Swapping residues in a nanobody against a phage head-tail connector protein

The target is a phage head-tail connector protein from Eggerthellaceae, possibly a single domain of it.

Target sequence: MELLDECRIAVRVASRSLDPELEMLIADAKRDMERVGVRPELLGDDAMDAMAKSAVVCFVKSHFGLDASPDERAFFEQSYRSHVAALLNSDANSASGGGAA

Starting nanobody, numbered sequentially along the chain: QVQLVESGGGVVQTGDSLMLSCTVSGHTSSVKAMGWFRQTPRKQREFVAAISRTSGATIYGNSVKGRFTVSRDNAKNMVYLRMNSLKPEDTAVYFCAVRRVLGLYLTSPSKYDYWGQGTQVTVSS

This is the structural model for those sequences.
């Protein structure tokens, strides 16, 4: 299933009318992950890492869930951050990217 | 907090091109998205375009899609609107606006936190 389709299902929207906003949120999530050190290879459309995909879905739910309460949105924001932290420490990311004191 | 100043408006003829600029100043690091809206007398503000500060992803209103391009320069804190193939129906006051929170309804004026004063664009037939 395409990432956009997963995000649309996750926020329980049947219409494609919000697809441009979903695509912007997906792009924002990927850019945010790259900025903090997630390797672009994990974020590609064809071979996206499973944890990275879950992170994007959490990010989208934290900003888009029309029926979600403020507590539910905060939960997904925290879940997003947890997924990103796990990605940064994963073997797939080589998370120790050369930090020197 | 955040101040916005539009420039580049004027009087042009049908079919012409025009580029609007928006200078964003103040607490610019808090800005998440930037948008352009337009308004004619007795009508509500119409969504024109938006761009994510983070990703550069863009969204366009249906009436301008394919003719207008929004872009940004984060280093200069500038937002641009290039308007091609202008029509008399594009005549309006154009406003730049910014939003400090990611979220729903980027096409809704009520979701934007700071606004510019507007710049007039008039397209002669």
């Amino acid at each position: 299933m395409e990432l956009l389709d997963e995000c649309r299902i996750a926020v329980r929207v049947a219409s494609r009318s919000l697809d441009p906003e979903l695509e912007m949120l997906i792009a924002d999530a990927k850019r945010d992950m790259e900025r903090v050190g997630v390797r672009p290879e994990l974020l590609g459309d064809d071979a996206m890492d499973a944890m990275a995909k879950s992170a994007v879905v959490c990010f989208v739910k934290s900003h888009f869930g029309l029926d979600a309460s403020p507590d539910e949105r905060a939960f997904f924001e925290q879940s997003y951050r947890s997924h990103v932290a796990a990605l940064l420490n994963s073997d797939a990311n080589s998370a120790s990217g050369g930090g020197a004191a | 907090q955040v101040q916005l100043v539009e420039s580049g408006g004027g009087v042009v003829q049908t079919g012409d091109s025009l580029m609007l600029s928006c200078t964003v100043s103040g607490h610019t690091s808090s800005v998440k998205a930037m948008g352009w809206f337009r308004q004619t007398p007795r009508k509500q503000r119409e969504f024109v375009a938006a761009i994510s500060r983070t990703s550069g992803a863009t969204i366009y209103g249906n009436s301008v899609k394919g003719r207008f391009t929004v872009s940004r320069d984060n280093a200069k804190n500038m937002v641009y609107l290039r308007m091609n193939s202008l029509k008399p129906e594009d005549t309006a006051v154009y406003f730049c606006a910014v939003r400090r929170v990611l979220g729903l309804y980027l096409t809704s004026p009520s979701k934007y936190d700071y606004w510019g004063q507007g710049t007039q664009v008039t397209v002669s037939s």

Every structure and binding outcome here is a computed prediction, and none is measured in an experiment.

1. Q: Leu104, in the binder's CDR3 loop, rests against the target's Phe64. Does L104P favour or disfavour binding, compared with the starting design? A: It is predicted to favour binding, and this candidate becomes the current lead. Pro104 keeps the contact with Phe64 and also reaches the target's Leu66, while the binder's Leu102 picks up the target's Leu25. Proline offers a compact nonpolar ring and restricts the backbone, so it may hold CDR3 in a shape that suits this hydrophobic patch.

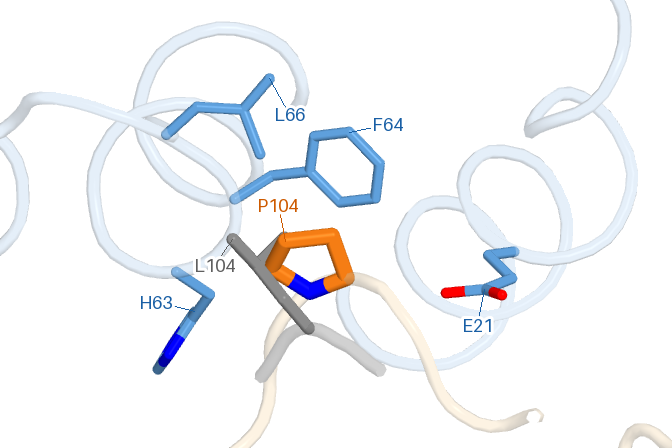
L104P beside the target's Glu21, His63, Phe64 and Leu66, with the old side chain in gray, the new one in orange and target residues in blue. In every panel, a dashed line is a polar contact in that particular model; the discussion ignores those that don't recur across predictions.

2. Q: Next door, the binder's Tyr105 lies against the target's Leu18 and Leu66, and its backbone hydrogen-bonds to the target's Glu21. Were the binder to carry Y105R, how would it fare against the current lead? A: Likely worse, by the prediction, so Tyr105 stays. Arg105 retains the backbone bond and the Leu66 contact but misses Leu18, and over in CDR2 the binder's Thr54 loses touch with the target's Asp28. A flexible, charged side chain is probably a poorer partner for a leucine surface than an aromatic ring is.

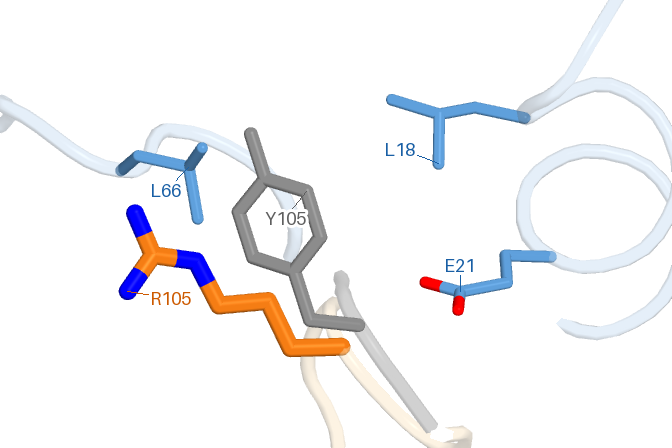
Y105R with the target's Leu18, Glu21 and Leu66.

3. Q: In the binder's CDR2, Ala57 sits against the target's Met24. Is A57S predicted to improve on the current lead? A: No, it is a step backward, and the alanine remains. Ser57 still touches Met24, though the binder's Thr54 again loses the target's Asp28. The likely cost is a hydroxyl pressed against a nonpolar side chain, where it sheds water without gaining a hydrogen bond to the target.

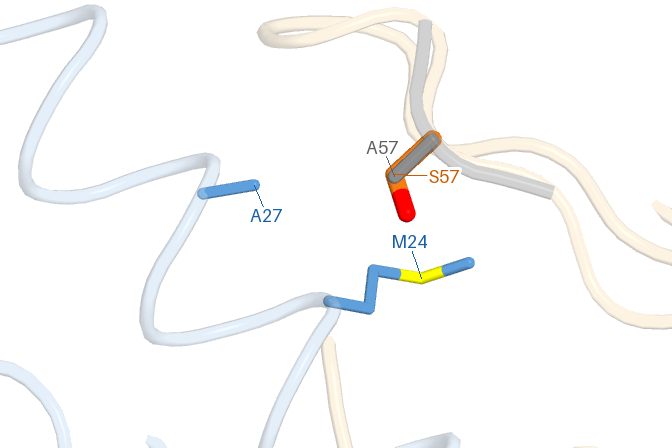
A57S with the target's Met24 and Ala27.

4. Q: Return to the binder's Tyr105, with its side chain on the target's Leu18 and Leu66 and its backbone bonded to Glu21. If the current lead acquires Y105F, which way does predicted binding move? A: Probably nowhere, and the lead keeps its tyrosine. Phe105 preserves the backbone bond and the Leu66 contact but gives up Leu18. Arginine loses Leu18 too, so that loss alone is unlikely to explain its setback. The aromatic ring seems to be what counts, with the hydroxyl adding little.

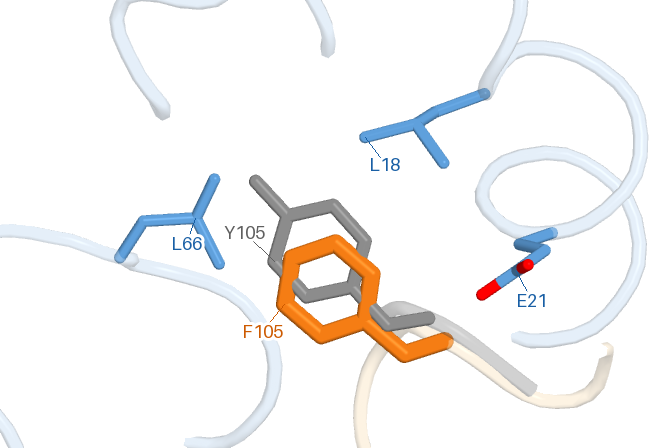
Y105F with the target's Leu18, Glu21 and Leu66.

5. Q: Thr58, in the binder's CDR2, only grazes the target's Met24. What is the expected effect of T58K on binding? A: Essentially none is expected, and the lead is unchanged. Lys58 has the same glancing contact with Met24. The side chain here probably points mostly into solvent, where added length and a positive charge make little difference.

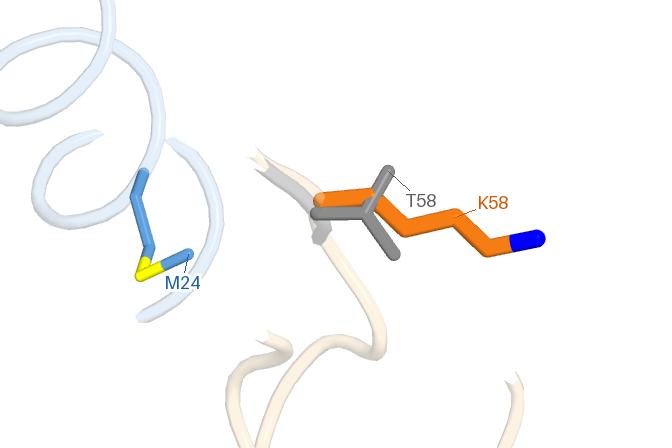
T58K with the target's Met24.

6. Q: Ser52, also in the binder's CDR2, nestles against the target's Met24 and hydrogen-bonds to its Asp28. Would trading the current lead for the S52G candidate improve predicted binding? A: No, it is a large setback, and Ser52 stays. The candidate cannot be placed on the target with confidence, so there are no new contacts to read. Glycine removes the hydroxyl and makes the backbone more flexible, which plausibly costs both the bond to Asp28 and some of the loop's shape.

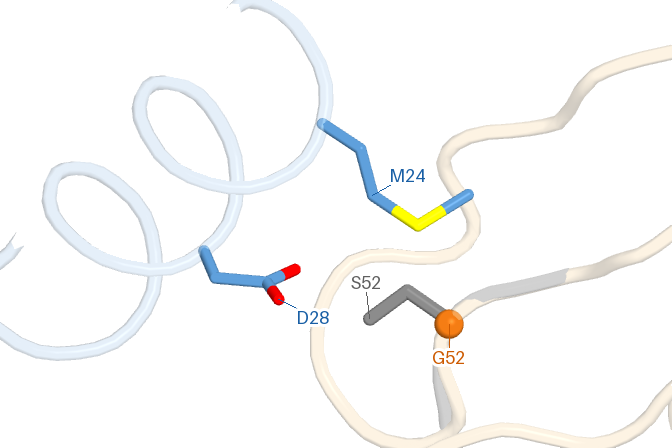
S52G, laid onto the earlier design's pose, with the target's Met24 and Asp28.

7. Q: Leu106, in the binder's CDR3, touches the target's Glu21 and Met24 and makes a backbone hydrogen bond to Glu21. Does L106N favour or disfavour binding? A: The prediction favours it, and this candidate, with Pro104 and Asn106, becomes the current lead. Asn106 stays against Glu21, keeps the backbone bond and adds a second hydrogen bond to that residue. It gives up Met24, and the binder's Leu102 lets go of the target's Leu25. An amide can donate a hydrogen bond to a carboxylate, as a leucine side chain cannot, and that gain apparently outweighs the lost packing.

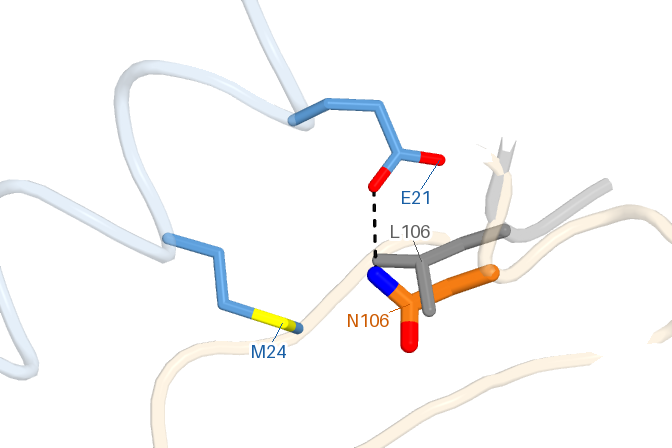
L106N with the target's Glu21 and Met24.

8. Q: The binder's Ile59, in CDR2, spans Pro20, Glu21 and Met24 on a target helix. How would a binder carrying I59W fare against the current lead? A: Likely far worse, as modelled, so the isoleucine is kept. No reliable bound arrangement emerges. Tryptophan is hydrophobic too, but its broad, rigid double ring probably cannot fit where isoleucine meets the helix.

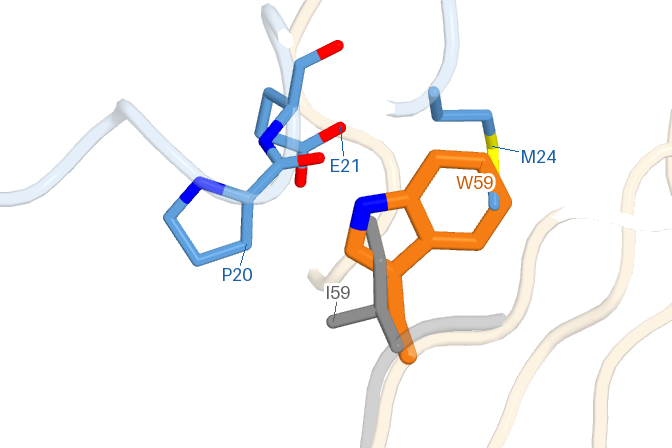
I59W, laid onto the earlier design's pose, with the target's Pro20, Glu21 and Met24.

9. Q: Consider again the binder's Ala57, whose methyl group meets the target's Met24. Is A57I predicted to be an improvement? A: No, it is a long step backward, and Ala57 stays. The model finds no convincing way to seat this candidate. The loop probably runs too close to the helix to admit a branched side chain. Taken with the serine result, this suggests a position that needs to be both small and nonpolar.

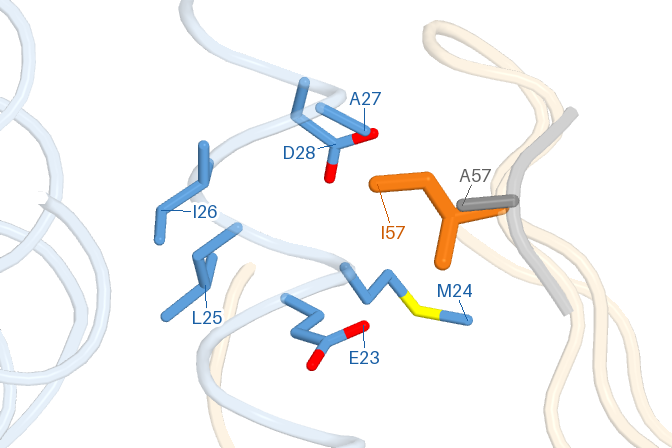
A57I, laid onto the earlier design's pose, with the target's stretch from Glu23 to Asp28.

10. Q: Thr54, in the binder's CDR2, touches the target's Asp28 and Arg31. If the current lead acquires T54L, which way does predicted binding move? A: Upward, most likely, and Leu54 joins Pro104 and Asn106 in the current lead. The leucine holds both old contacts and extends along the helix to the target's Asp32 and Arg35. All four partners are charged, but their side chains also contain nonpolar carbon, particularly the long arginine stems. Leucine probably gains by covering those stems while leaving the charged tips in water.

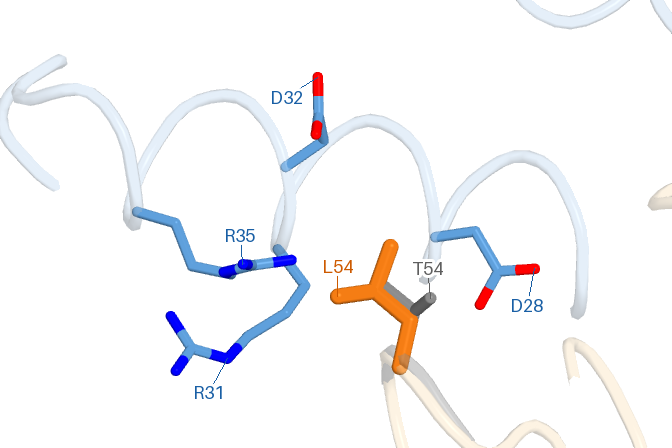
T54L with the target's Asp28, Arg31, Asp32 and Arg35.

11. Q: The neighbouring binder residue, Ser55, lies against the target's Ala27 and Asp28 and hydrogen-bonds to Asp28. What effect on binding is expected from S55R? A: It is expected to diminish binding sharply, and the serine remains. The position of the binder on the target becomes uncertain. Although arginine can pair with aspartate, it is probably much too long for a spot this near the helix, where a short hydroxyl already reaches Asp28.

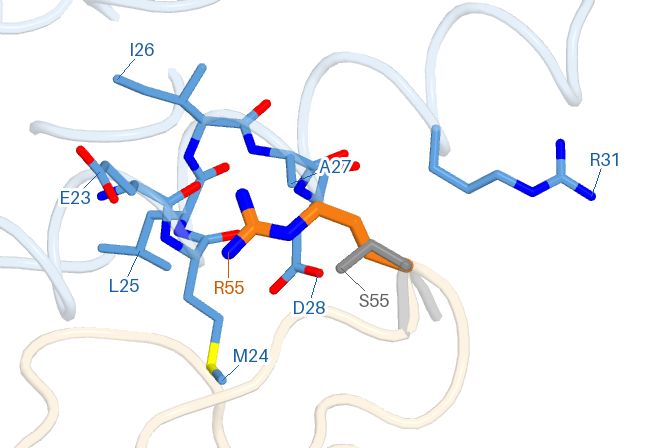
S55R, laid onto the earlier design's pose, with the target's Glu23 through Asp28 and Arg31.

12. Q: Back to the binder's Ile59 and its target partners Pro20, Glu21 and Met24. Would moving to the I59V candidate improve predicted binding? A: No, it is a setback, and the lead keeps Ile59. Val59 reaches Pro20 and Met24 but falls short of Glu21, and the binder's Tyr105 loses its backbone hydrogen bond to that same glutamate. The one extra carbon of isoleucine may help hold Glu21 where CDR3 can bond to it.

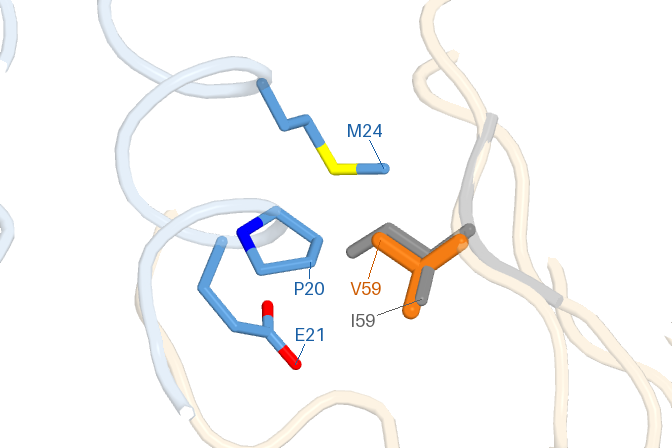
I59V with the target's Pro20, Glu21 and Met24.

13. Q: The binder's Leu54 now covers the target's Asp28, Arg31, Asp32 and Arg35. Does L54Y favour or disfavour binding? A: It is predicted to disfavour binding, so Leu54 stays. Tyr54 rests on Asp28, Arg31 and Asp32 and forms hydrogen bonds to Asp32 and Arg35. It no longer packs against Arg35, however, and the binder's Leu102 loses a contact with the target's Phe59. Exposed hydrogen bonds compete with water, and these may be worth less than the packing they replace.

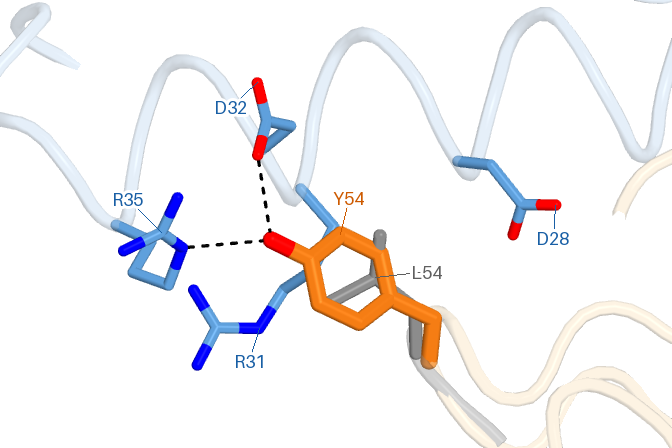
L54Y with the target's Asp28, Arg31, Asp32 and Arg35.

14. Q: The binder's Ile59 still bridges the target's Pro20, Glu21 and Met24. With I59F, how would the binder fare against the current lead? A: Likely far worse, according to the model, and the swap is dropped. The phenylalanine touches the same three target residues, so the contacts do not explain the fall. Since tryptophan also does badly and valine loses ground, a reasonable inference is that this site prefers an aliphatic side chain of about isoleucine's size and shape.

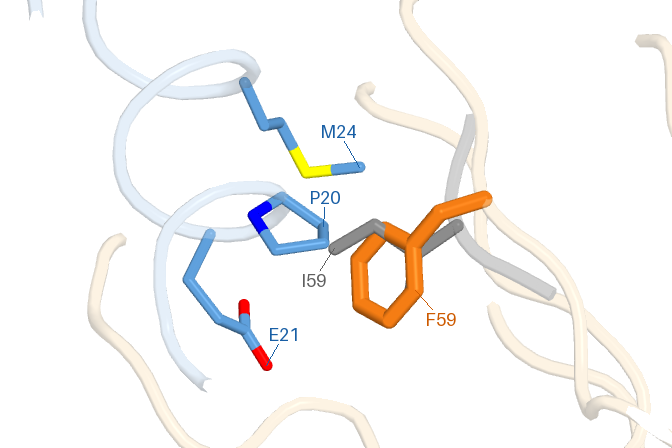
I59F with the target's Pro20, Glu21 and Met24.

15. Q: Recall that the binder's Ser52 touches the target's Met24 and hydrogen-bonds to Asp28. Is the S52L candidate predicted to improve on the current lead? A: No, it falls far behind, and Ser52 is retained. The prediction settles on no dependable complex. Leucine might suit methionine, but its side chain cannot hydrogen-bond to Asp28 and may crowd the carboxylate. Glycine and leucine differ greatly in size yet both lack a hydroxyl, which points to that group as important.

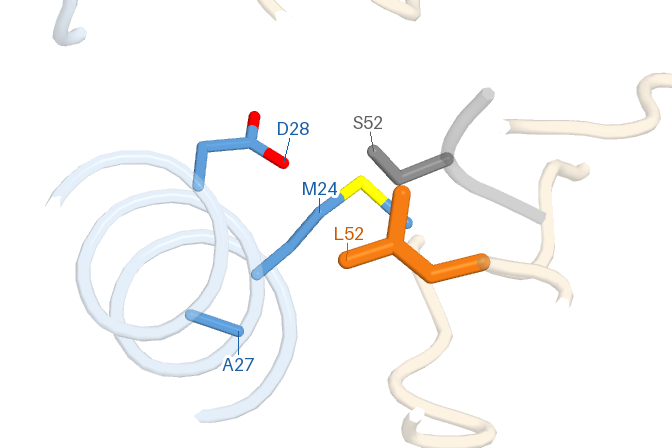
S52L with the target's Met24, Ala27 and Asp28.

16. Q: The binder's Ser55 sits on the target's Ala27 and Asp28, with its own hydrogen bond to Asp28. If the current lead acquires S55D, where does predicted binding go? A: Steeply downward, most likely, so the serine stays. Again the binder cannot be positioned with any certainty. Aspartate would replace a hydrogen-bond donor with a negative charge right beside Asp28, and the two probably repel. With arginine also faring badly, a small neutral donor looks like the best match.

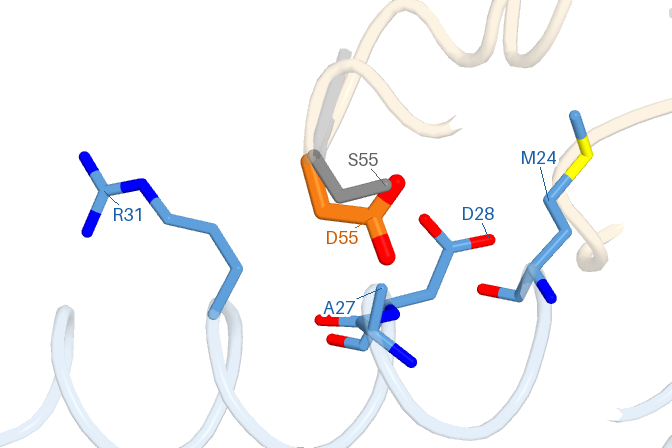
S55D, laid onto the earlier design's pose, with the target's Met24, Ala27, Asp28 and Arg31.

17. Q: Take the binder's Ser52, against the target's Met24 and hydrogen-bonded to Asp28. What is the expected effect of S52R? A: It is expected to diminish binding greatly, and the lead is unchanged. Arg52 touches Met24 and Asp28 and even forms a salt bridge with Asp28. Meanwhile the binder's Leu54 loses Asp28, and its Ile59 loses the target's Glu21. Making room for arginine probably disturbs how CDR2 sits on the helix. All three replacements suggest that this position needs serine's combination of small size and hydrogen bonding.

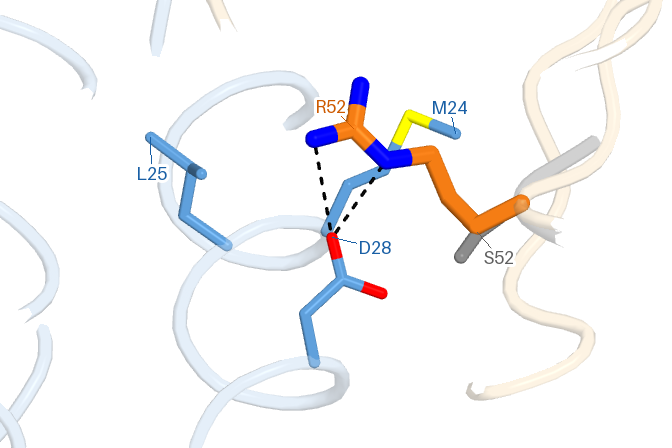
S52R with the target's Met24, Leu25 and Asp28.

The best design overall carries L104P, L106N and T54L. It is predicted to bind far better than the starting nanobody, and its interface is modelled with confidence.

Final sequence: QVQLVESGGGVVQTGDSLMLSCTVSGHTSSVKAMGWFRQTPRKQREFVAAISRLSGATIYGNSVKGRFTVSRDNAKNMVYLRMNSLKPEDTAVYFCAVRRVLGPYNTSPSKYDYWGQGTQVTVSS

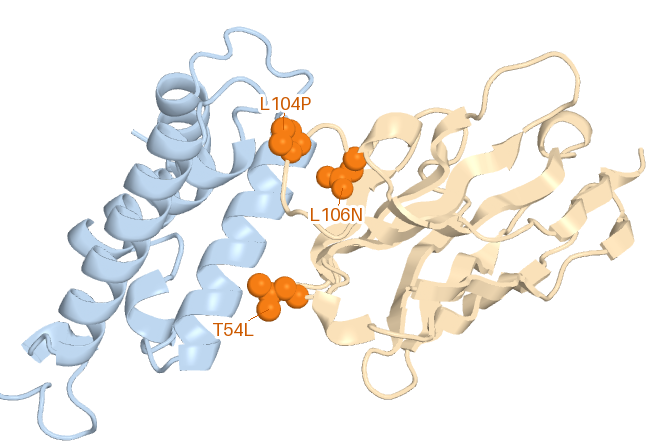
The whole final complex, with the target in pale blue, the binder in pale orange and the side chains that differ from the start as orange spheres.

What does this target want from a binder? Along the target helix from Pro20 to Arg35, the predictions favour a closely fitted CDR2. The binder's Ser52 and Ser55 supply small neutral hydrogen-bond donors for the target's Asp28, and Ala57 supplies a small nonpolar contact for Met24. The binder's Ile59 fits across the target's Pro20, Glu21 and Met24, while Leu54 spreads over Asp28, Arg31, Asp32 and Arg35. Binder position 58 tolerates either threonine or lysine.

In CDR3, the predictions favour proline at 104 against the target's Phe64, an aromatic ring at 105 against its Leu66, and asparagine at 106. The target's Glu21 then takes backbone hydrogen bonds from binder positions 105 and 106, plus a further bond from the asparagine. The binder's Leu102, left unchanged, rests on the target's Phe59 and His63.

The predictions argue most strongly against replacing either serine, adding bulk at binder position 57 or putting an aromatic ring at 59. They also disfavour serine at 57, valine at 59, arginine at 105 and tyrosine in place of Leu54. On this surface, a new hydrogen bond or salt bridge appears to help only if the side chain that makes it also fits.